# A helical minibinder against a Eubacterium DUF1018 protein

The target is a DUF1018 domain-containing protein from Eubacterium, possibly just one domain of it.

Target sequence: MPELSKSMTKRIYALAAVTGVLESGNKNDLLHNLVRGISGKDSVKALTGEEALQVIRKLEQLPKKPRKKQKKVEPPDPGAQPGMMSVPMQEKAWALIYELIDLDKKDGVPSRGTAGERMAGAIRKILYMDVELSDPFRWVDDEQAWLLIEQLKRYVSSRKAQRRKRQKGA

Starting binder, 76 residues: DDVDNMSPEELKEEAKELLEKAVRKLKKEKSPKRRRKIRFFIRQLKKIISLLENNPDDEDVLKHAKSFVRVMRRFQ

Co-folded model of the target and the binder:
Amino acid sequence: MPELSKSMTKRIYALAAVTGVLESGNKNDLLHNLVRGISGKDSVKALTGEEALQVIRKLEQLPKKPRKKQKKVEPPDPGAQPGMMSVPMQEKAWALIYELIDLDKKDGVPSRGTAGERMAGAIRKILYMDVELSDPFRWVDDEQAWLLIEQLKRYVSSRKAQRRKRQKGA
Amino acid sequence: DDVDNMSPEELKEEAKELLEKAVRKLKKEKSPKRRRKIRFFIRQLKKIISLLENNPDDEDVLKHAKSFVRVMRRFQ
Repeated sequence: MPELSKSMTKRIYALAAVTGVLESGNKNDLLHNLVRGISGKDSVKALTGEEALQVIRKLEQLPKKPRKKQKKVEPPDPGAQPGMMSVPMQEKAWALIYELIDLDKKDGVPSRGTAGERMAGAIRKILYMDVELSDPFRWVDDEQAWLLIEQLKRYVSSRKAQRRKRQKGA
Repeated sequence: DDVDNMSPEELKEEAKELLEKAVRKLKKEKSPKRRRKIRFFIRQLKKIISLLENNPDDEDVLKHAKSFVRVMRRFQ
């Protein structure tokens, strides 16, 4: 039976950060709910090695959100630039793209490129805008962001509905 | 490829021409779905014109405006 290692703990927190399930100081965030669901425990440090591996596997299935560019100064408030796509909206758009990627994997669909390429393709199709992969939301305002997110939600919902029909028709 | 060679002022005038065409098309269009799409384009064209007016020497603005004008010409 593997024991909980420092490497496993590090990986859990790294995955939780990149998937957006970790909220520092919040013991009821999605990470801690996952830990409770697998182990009945309230702390990552209390996990056995097998429990930690199960947490890692579940986190690896979640869509990753993009990292913000690092700055020395505090990042702007989401409302600091009114009329432009907020950081929470950017994170939501990435979560939806990663959810589509996960649904493709579950369906055995070959990859259509990176998450960035899929985001840029969605922005071109929905917003009629060519964007740089390194900063795809630079020119996206709040109304455009809302439309992008609503259409991405529709793509996800449609894919989930198609999966449910196939499962029932079996 | 004449969009790539346009100055900021030439791009602004091109965007204004595309905007005028879109406004005329909106006046004649009766489909609510097509009207919403045309209004979306009008808003984006106004945004591009404002960016060019306020940032005529910003190369990132110029690159974005060229890309958008190119796309709009294709969908007109």

All structures and binding outcomes here come from prediction, not experiment.

The binder lays helices 2 and 3 against the target. Its K37, F40, F41, V71 and F75 gather around target Y128, while L51, V61 and H64 pack on target W139. Binder R43 and K47 form salt bridges with an acidic patch at target D141 and E143. Along helix 3, D60, K63 and S67 pair with target R138, E132 and D130, respectively.

Each step mutates the template, meaning the best design so far. In the discussion, residues numbered above 76 belong to the target.

## Step 1: K37->E and L51->D

These substitutions sharply reduce predicted affinity, leaving no reliable pose. In the template, K37 hydrogen-bonds to and packs on Y128, while L51 rests on W139. Putting carboxylates against both aromatic rings is probably costly, though either mutation could dominate.

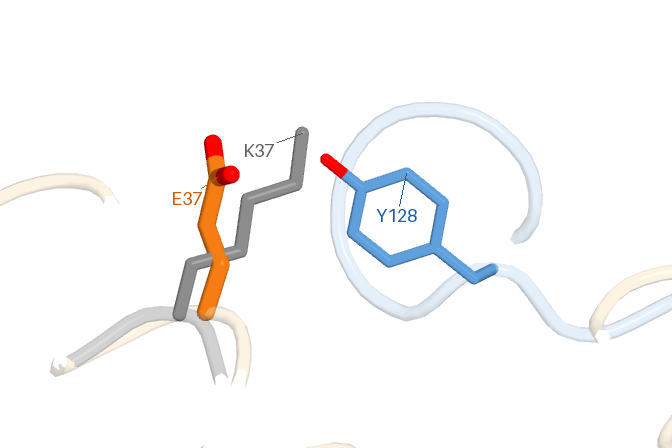
K37->E beside target Y128, with the variant laid onto the template's pose (old side chain gray, new one orange, target residues blue). Dashes in these pictures mark polar contacts in a single prediction; some don't hold up in repeat predictions, and the text doesn't count them.

## Step 2: K47->D and S67->N

Predicted binding is far worse than the template's, and the binder cannot be placed with confidence. K47 normally forms a salt bridge with D141 and hydrogen-bonds to Q144 and the W139 backbone. Aspartate is shorter and would probably repel D141, although disturbing the S67 hydrogen bond to D130 may also contribute.

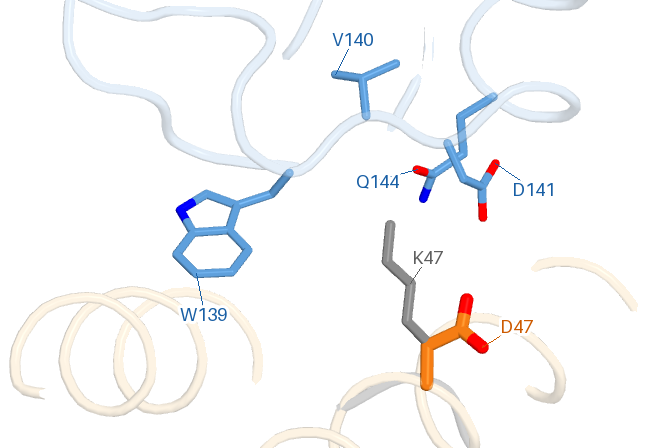
K47->D near target W139, D141 and Q144, with the variant laid onto the template's pose.

## Step 3: F68->Y and V71->T

This variant is predicted to bind better and becomes the template. Both mutations put a hydroxyl on helix 3. Y68 grazes L127 as well as Y128, which F68 only brushed. T71 trades valine's packing on Y128 for light contact with R124, Y128 and D130, and K47 loses its hydrogen bond to the W139 backbone. Hydroxyls may suit this partly polar edge, but the contacts do not clearly explain the gain.

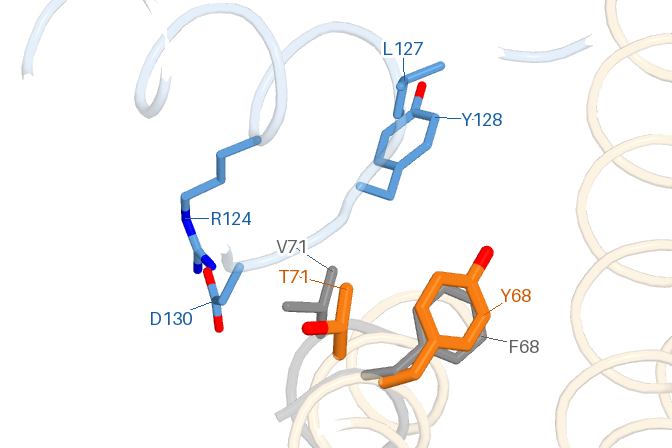
F68->Y and V71->T with target R124, L127, Y128 and D130.

## Step 4: K47->R and S67->N

The modeled complex suggests that this pair loosens binding, so the template stays. R47 packs on M84 and W139 and hydrogen-bonds to the W139 backbone, but gives up the salt bridge to D141. N67 merely brushes D130, where serine made a hydrogen bond. The new packing apparently fails to repay these polar losses.

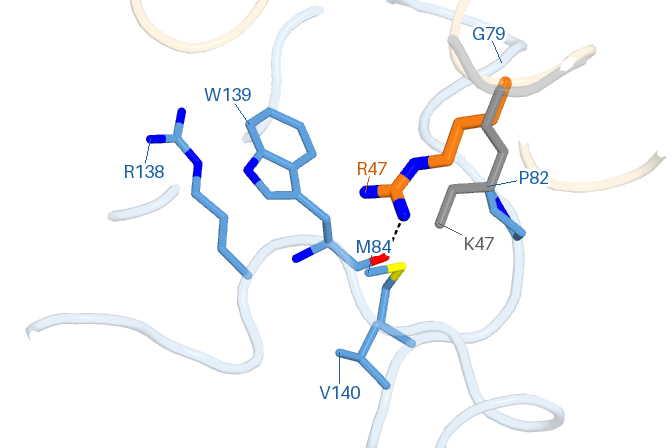
K47->R near target M84, R138 and W139, with the template laid onto the variant's pose.

## Step 5: Q76->L

This substitution enhances predicted affinity and is carried forward. Neither side chain at the binder's C-terminus makes lasting contact with the target. F40 picks up packing on Q144, so the effect may be indirect, through how the helices settle.

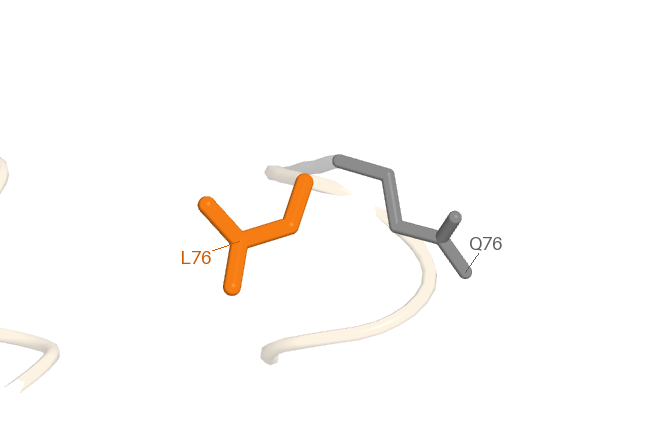
Q76->L, with the template laid onto the variant's pose and no target residue close enough to draw.

## Step 6: H64->Y

Predicted binding falls far below the template's. Tyrosine packs on M129 and W139 just as histidine does, while Q44 gains packing on Q144 and K47 regains its hydrogen bond to the W139 backbone. The contacts do not account for the loss; perhaps the larger ring fits this site poorly.

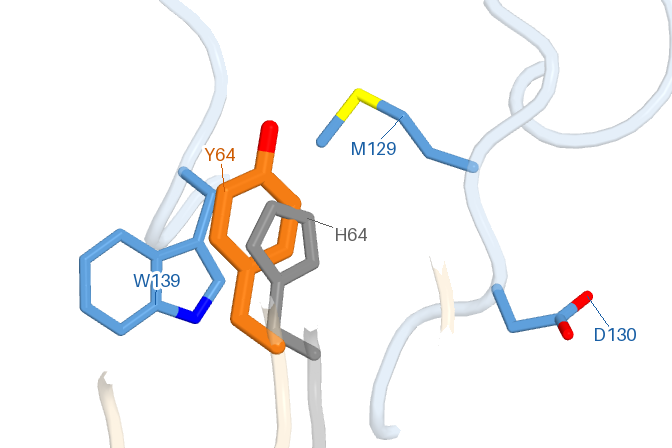
H64->Y with target M129, D130 and W139.

## Step 7: F41->L

For this variant, the interface is predicted to bind no differently, and the template keeps F41. Leucine still packs on Y128, so an aromatic ring seems unnecessary here. Elsewhere, Q44 packs on Q144, K47 pairs with E143 and Y68 hydrogen-bonds to the L127 backbone. Against that, D60 stops packing on R138 and S67 loses its bond to D130.

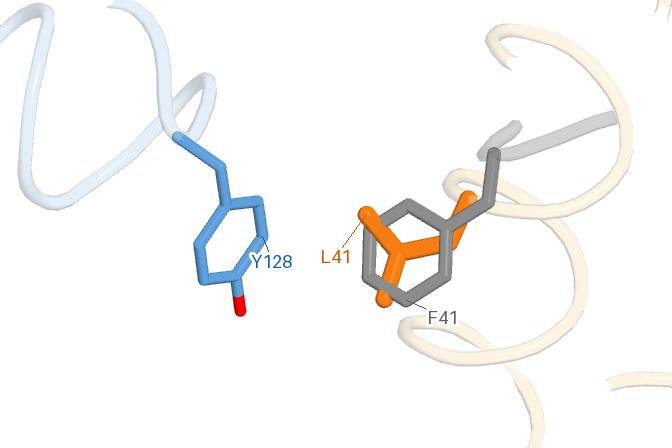
F41->L beside target Y128.

## Step 8: M72->Q

The model suggests that this mutation loosens binding greatly. M72 in helix 3 has no persistent target contact, and glutamine only grazes Y128. Although Q44 and Y68 gain packing, F40 leaves L127, and both L51 and V61 leave W139. Methionine may help hold the binder's helices in place, a role that a polar amide would fill poorly.

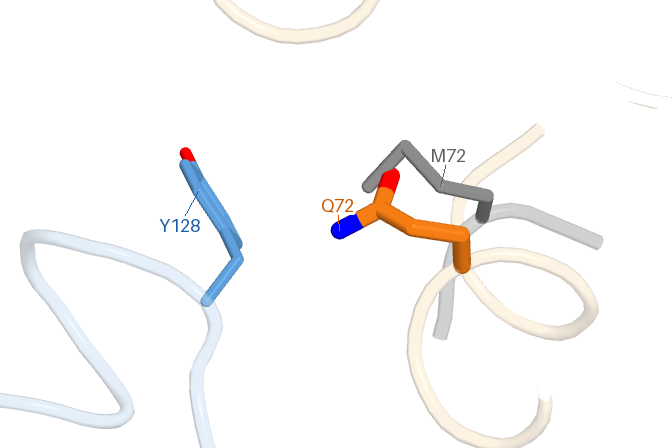
M72->Q near target Y128.

## Step 9: K30->E and L51->M

These substitutions are neutral for predicted affinity and are not kept. Position 30 lies in a loop, clear of the target with either charge. M51 packs on W139 as leucine does, suggesting that this contact accepts another hydrophobic side chain of similar size.

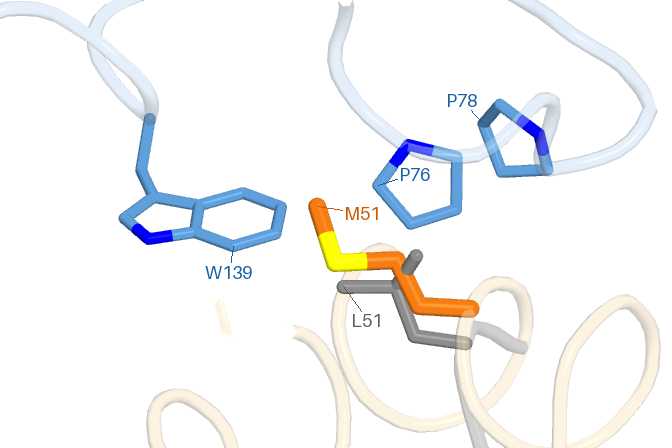
L51->M with the target's P76, P78 and W139.

## Step 10: F41->I

Predicted binding is far worse than the template's. Isoleucine loses the packing on Y128, and M72 touches the ring instead. Since leucine kept this contact in step 7, hydrophobicity alone seems insufficient. Branching at the beta carbon probably gives isoleucine the wrong shape to reach the ring from helix 2.

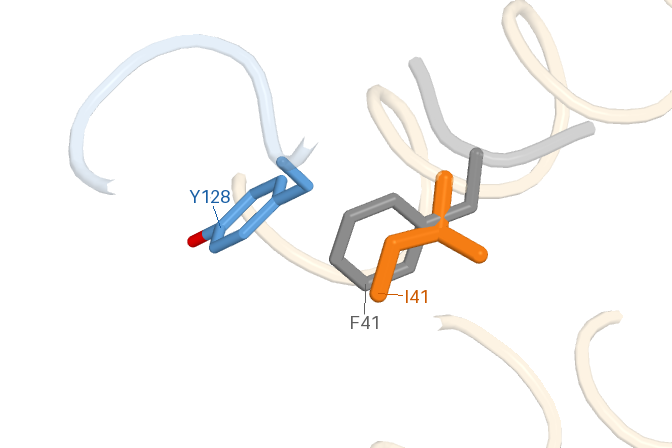
F41->I near target Y128.

## Step 11: R43->L, K47->R and D60->N

This variant is predicted to bind much worse. L43 loses arginine's packing and salt bridge with E143. N60 gives up its pairing with R138 and packs on W139 instead. R47 keeps the salt bridge to D141 this time, making the neutralized charges at 43 and 60 the likelier causes, though neither is isolated.

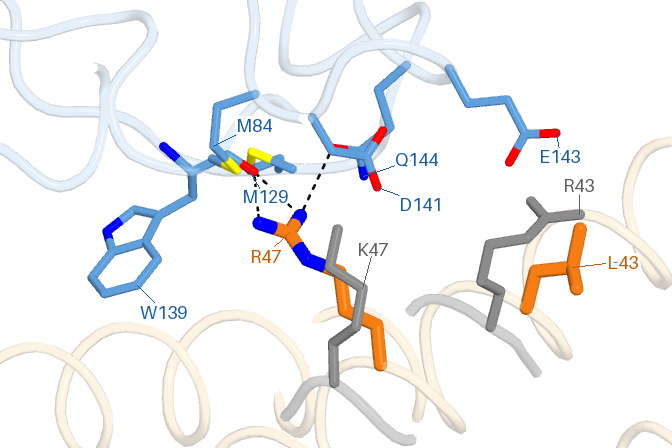
R43->L and K47->R near target W139, D141, E143 and Q144.

## Step 12: R24->E, F41->L and K46->E

The modeled complex points to much looser binding. L41 still packs on Y128, and K47 and Y68 gain contacts. Positions 24 in helix 1 and 46 in helix 2 have no stable target contact before or after. Because F41->L alone was neutral, suspicion falls on the charge reversals, which could destabilize the binder or weaken its attraction to the acidic patch.

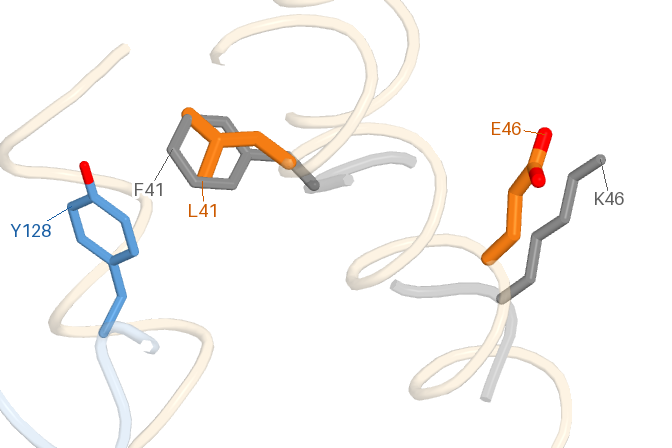
F41->L and K46->E, with target Y128.

## Step 13: Q44->M, H64->F and R74->P

These substitutions reduce predicted affinity severely, and no dependable pose emerges. Methionine cannot reproduce the Q44 hydrogen bond to Q144. Phenylalanine enlarges the ring against M129 and W139, as tyrosine did in step 6. Proline removes a positive charge near R124 but probably disrupts helix 3. Any of these could be responsible.

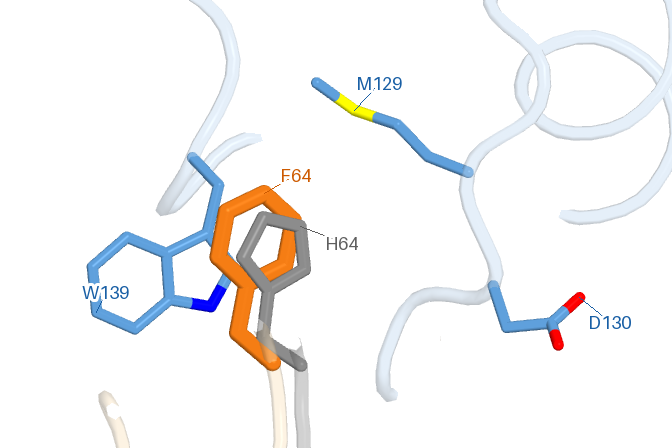
H64->F with target M129, D130 and W139.

## Step 14: Q44->Y, K47->W and T71->V

Predicted binding is far below the template's, again without a trustworthy pose. Bulky rings replace the side chains that hydrogen-bond to Q144 and pair with D141, probably crowding a polar site. V71 restores the starting residue beside Y128 and seems a less likely cause, since the starting design accommodated it.

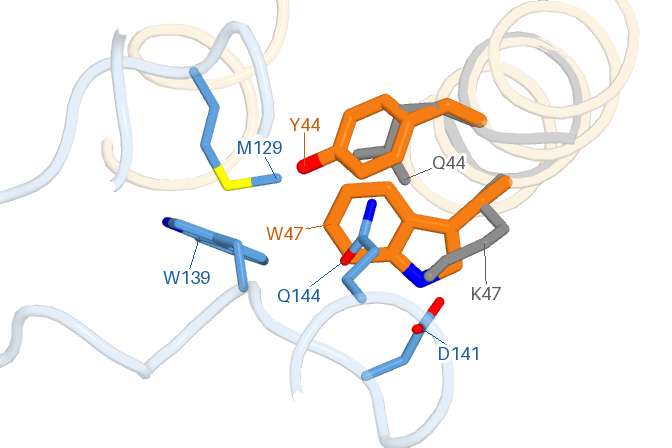
Q44->Y and K47->W near target W139, D141 and Q144, with the variant laid onto the template's pose.

## Step 15: F41->L, S67->A and T71->L

This interface is predicted to bind much worse. L41 keeps its contact with Y128, but alanine cannot hydrogen-bond to D130. L71 packs on Y128 and M129, where threonine only brushed Y128, and Y68 loses its packing on that ring. The larger leucine may displace Y68, though its effect cannot be separated from that of S67->A.

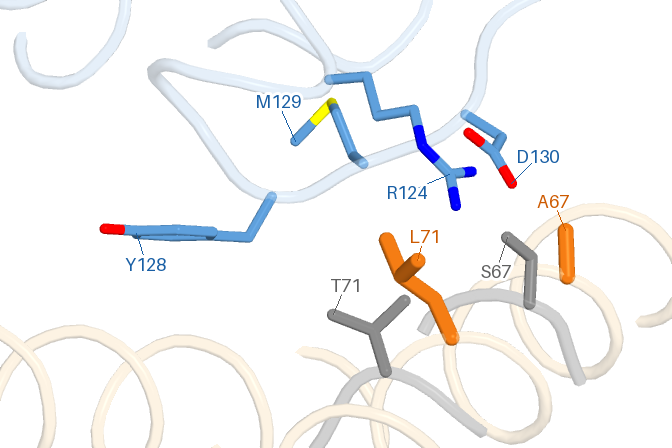
S67->A and T71->L with target R124, Y128, M129 and D130.

## Step 16: R24->E, F41->L and L62->F

The model suggests that this combination tightens binding, and it becomes the template. L41 packs on Y128, while positions 24 and 62 stay clear of the target. The gains and losses elsewhere repeat those of the neutral step 7, including the Y68 bond to the L127 backbone, so they do not explain the improvement. F62 might improve packing within the binder.

This variant differs from step 12 only in keeping K46 and adding F62. That casts suspicion on K46->E, although F62 could instead be compensating for E24.

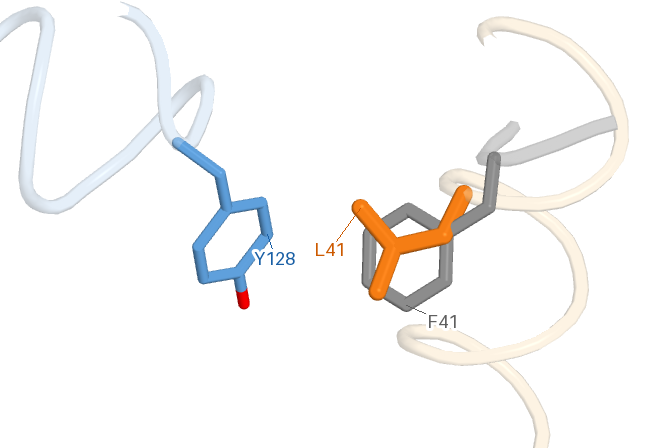
F41->L against target Y128.

## The final design

The best design is that of step 16, predicted to bind far better than the start and with a confidently modeled interface. It carries R24->E, F41->L, L62->F, F68->Y, V71->T and Q76->L.

Final sequence: DDVDNMSPEELKEEAKELLEKAVEKLKKEKSPKRRRKIRFLIRQLKKIISLLENNPDDEDVFKHAKSYVRTMRRFL

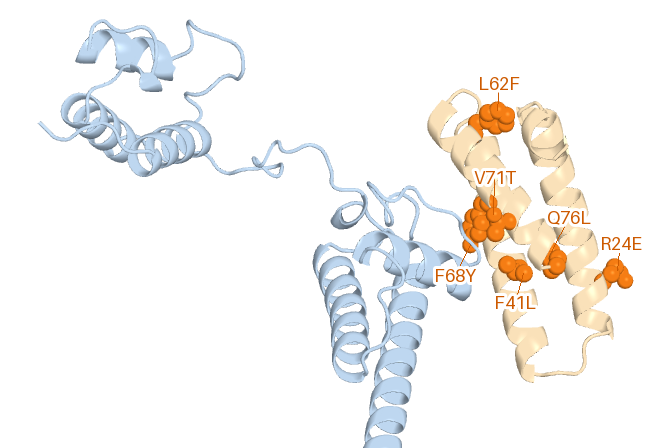
The final complex, with the target pale blue, the binder pale orange and side chains that differ from the start as orange spheres.

## What this target wants

The predictions favor enclosing target Y128 with binder K37, F40, L41, Y68, T71 and F75, with F40 also covering L127, Q144 and L147. Position 41 takes leucine or phenylalanine, but not isoleucine. Tyrosine at 68 and threonine at 71 are favored as a pair: in the final model, Y68 hydrogen-bonds to Q144 and the L127 backbone, and T71 to D130.

At target W139, the models favor leucine or methionine at 51, alongside V61 and the compact ring of H64. The acidic patch is best met by R43 and K47, with Q44 hydrogen-bonding to E143 and Q144, while K63 pairs with E132 nearby.

The predictions argue against tyrosine at 64 and glutamine at 72. On the weaker evidence of combined mutations, they also discourage acids at 37, 46, 47 or 51, large hydrophobic residues at 43, 44, 47 or 71, and proline in helix 3. Finally, they favor keeping M72 and L76, which matter in these models despite making no lasting contact with the target.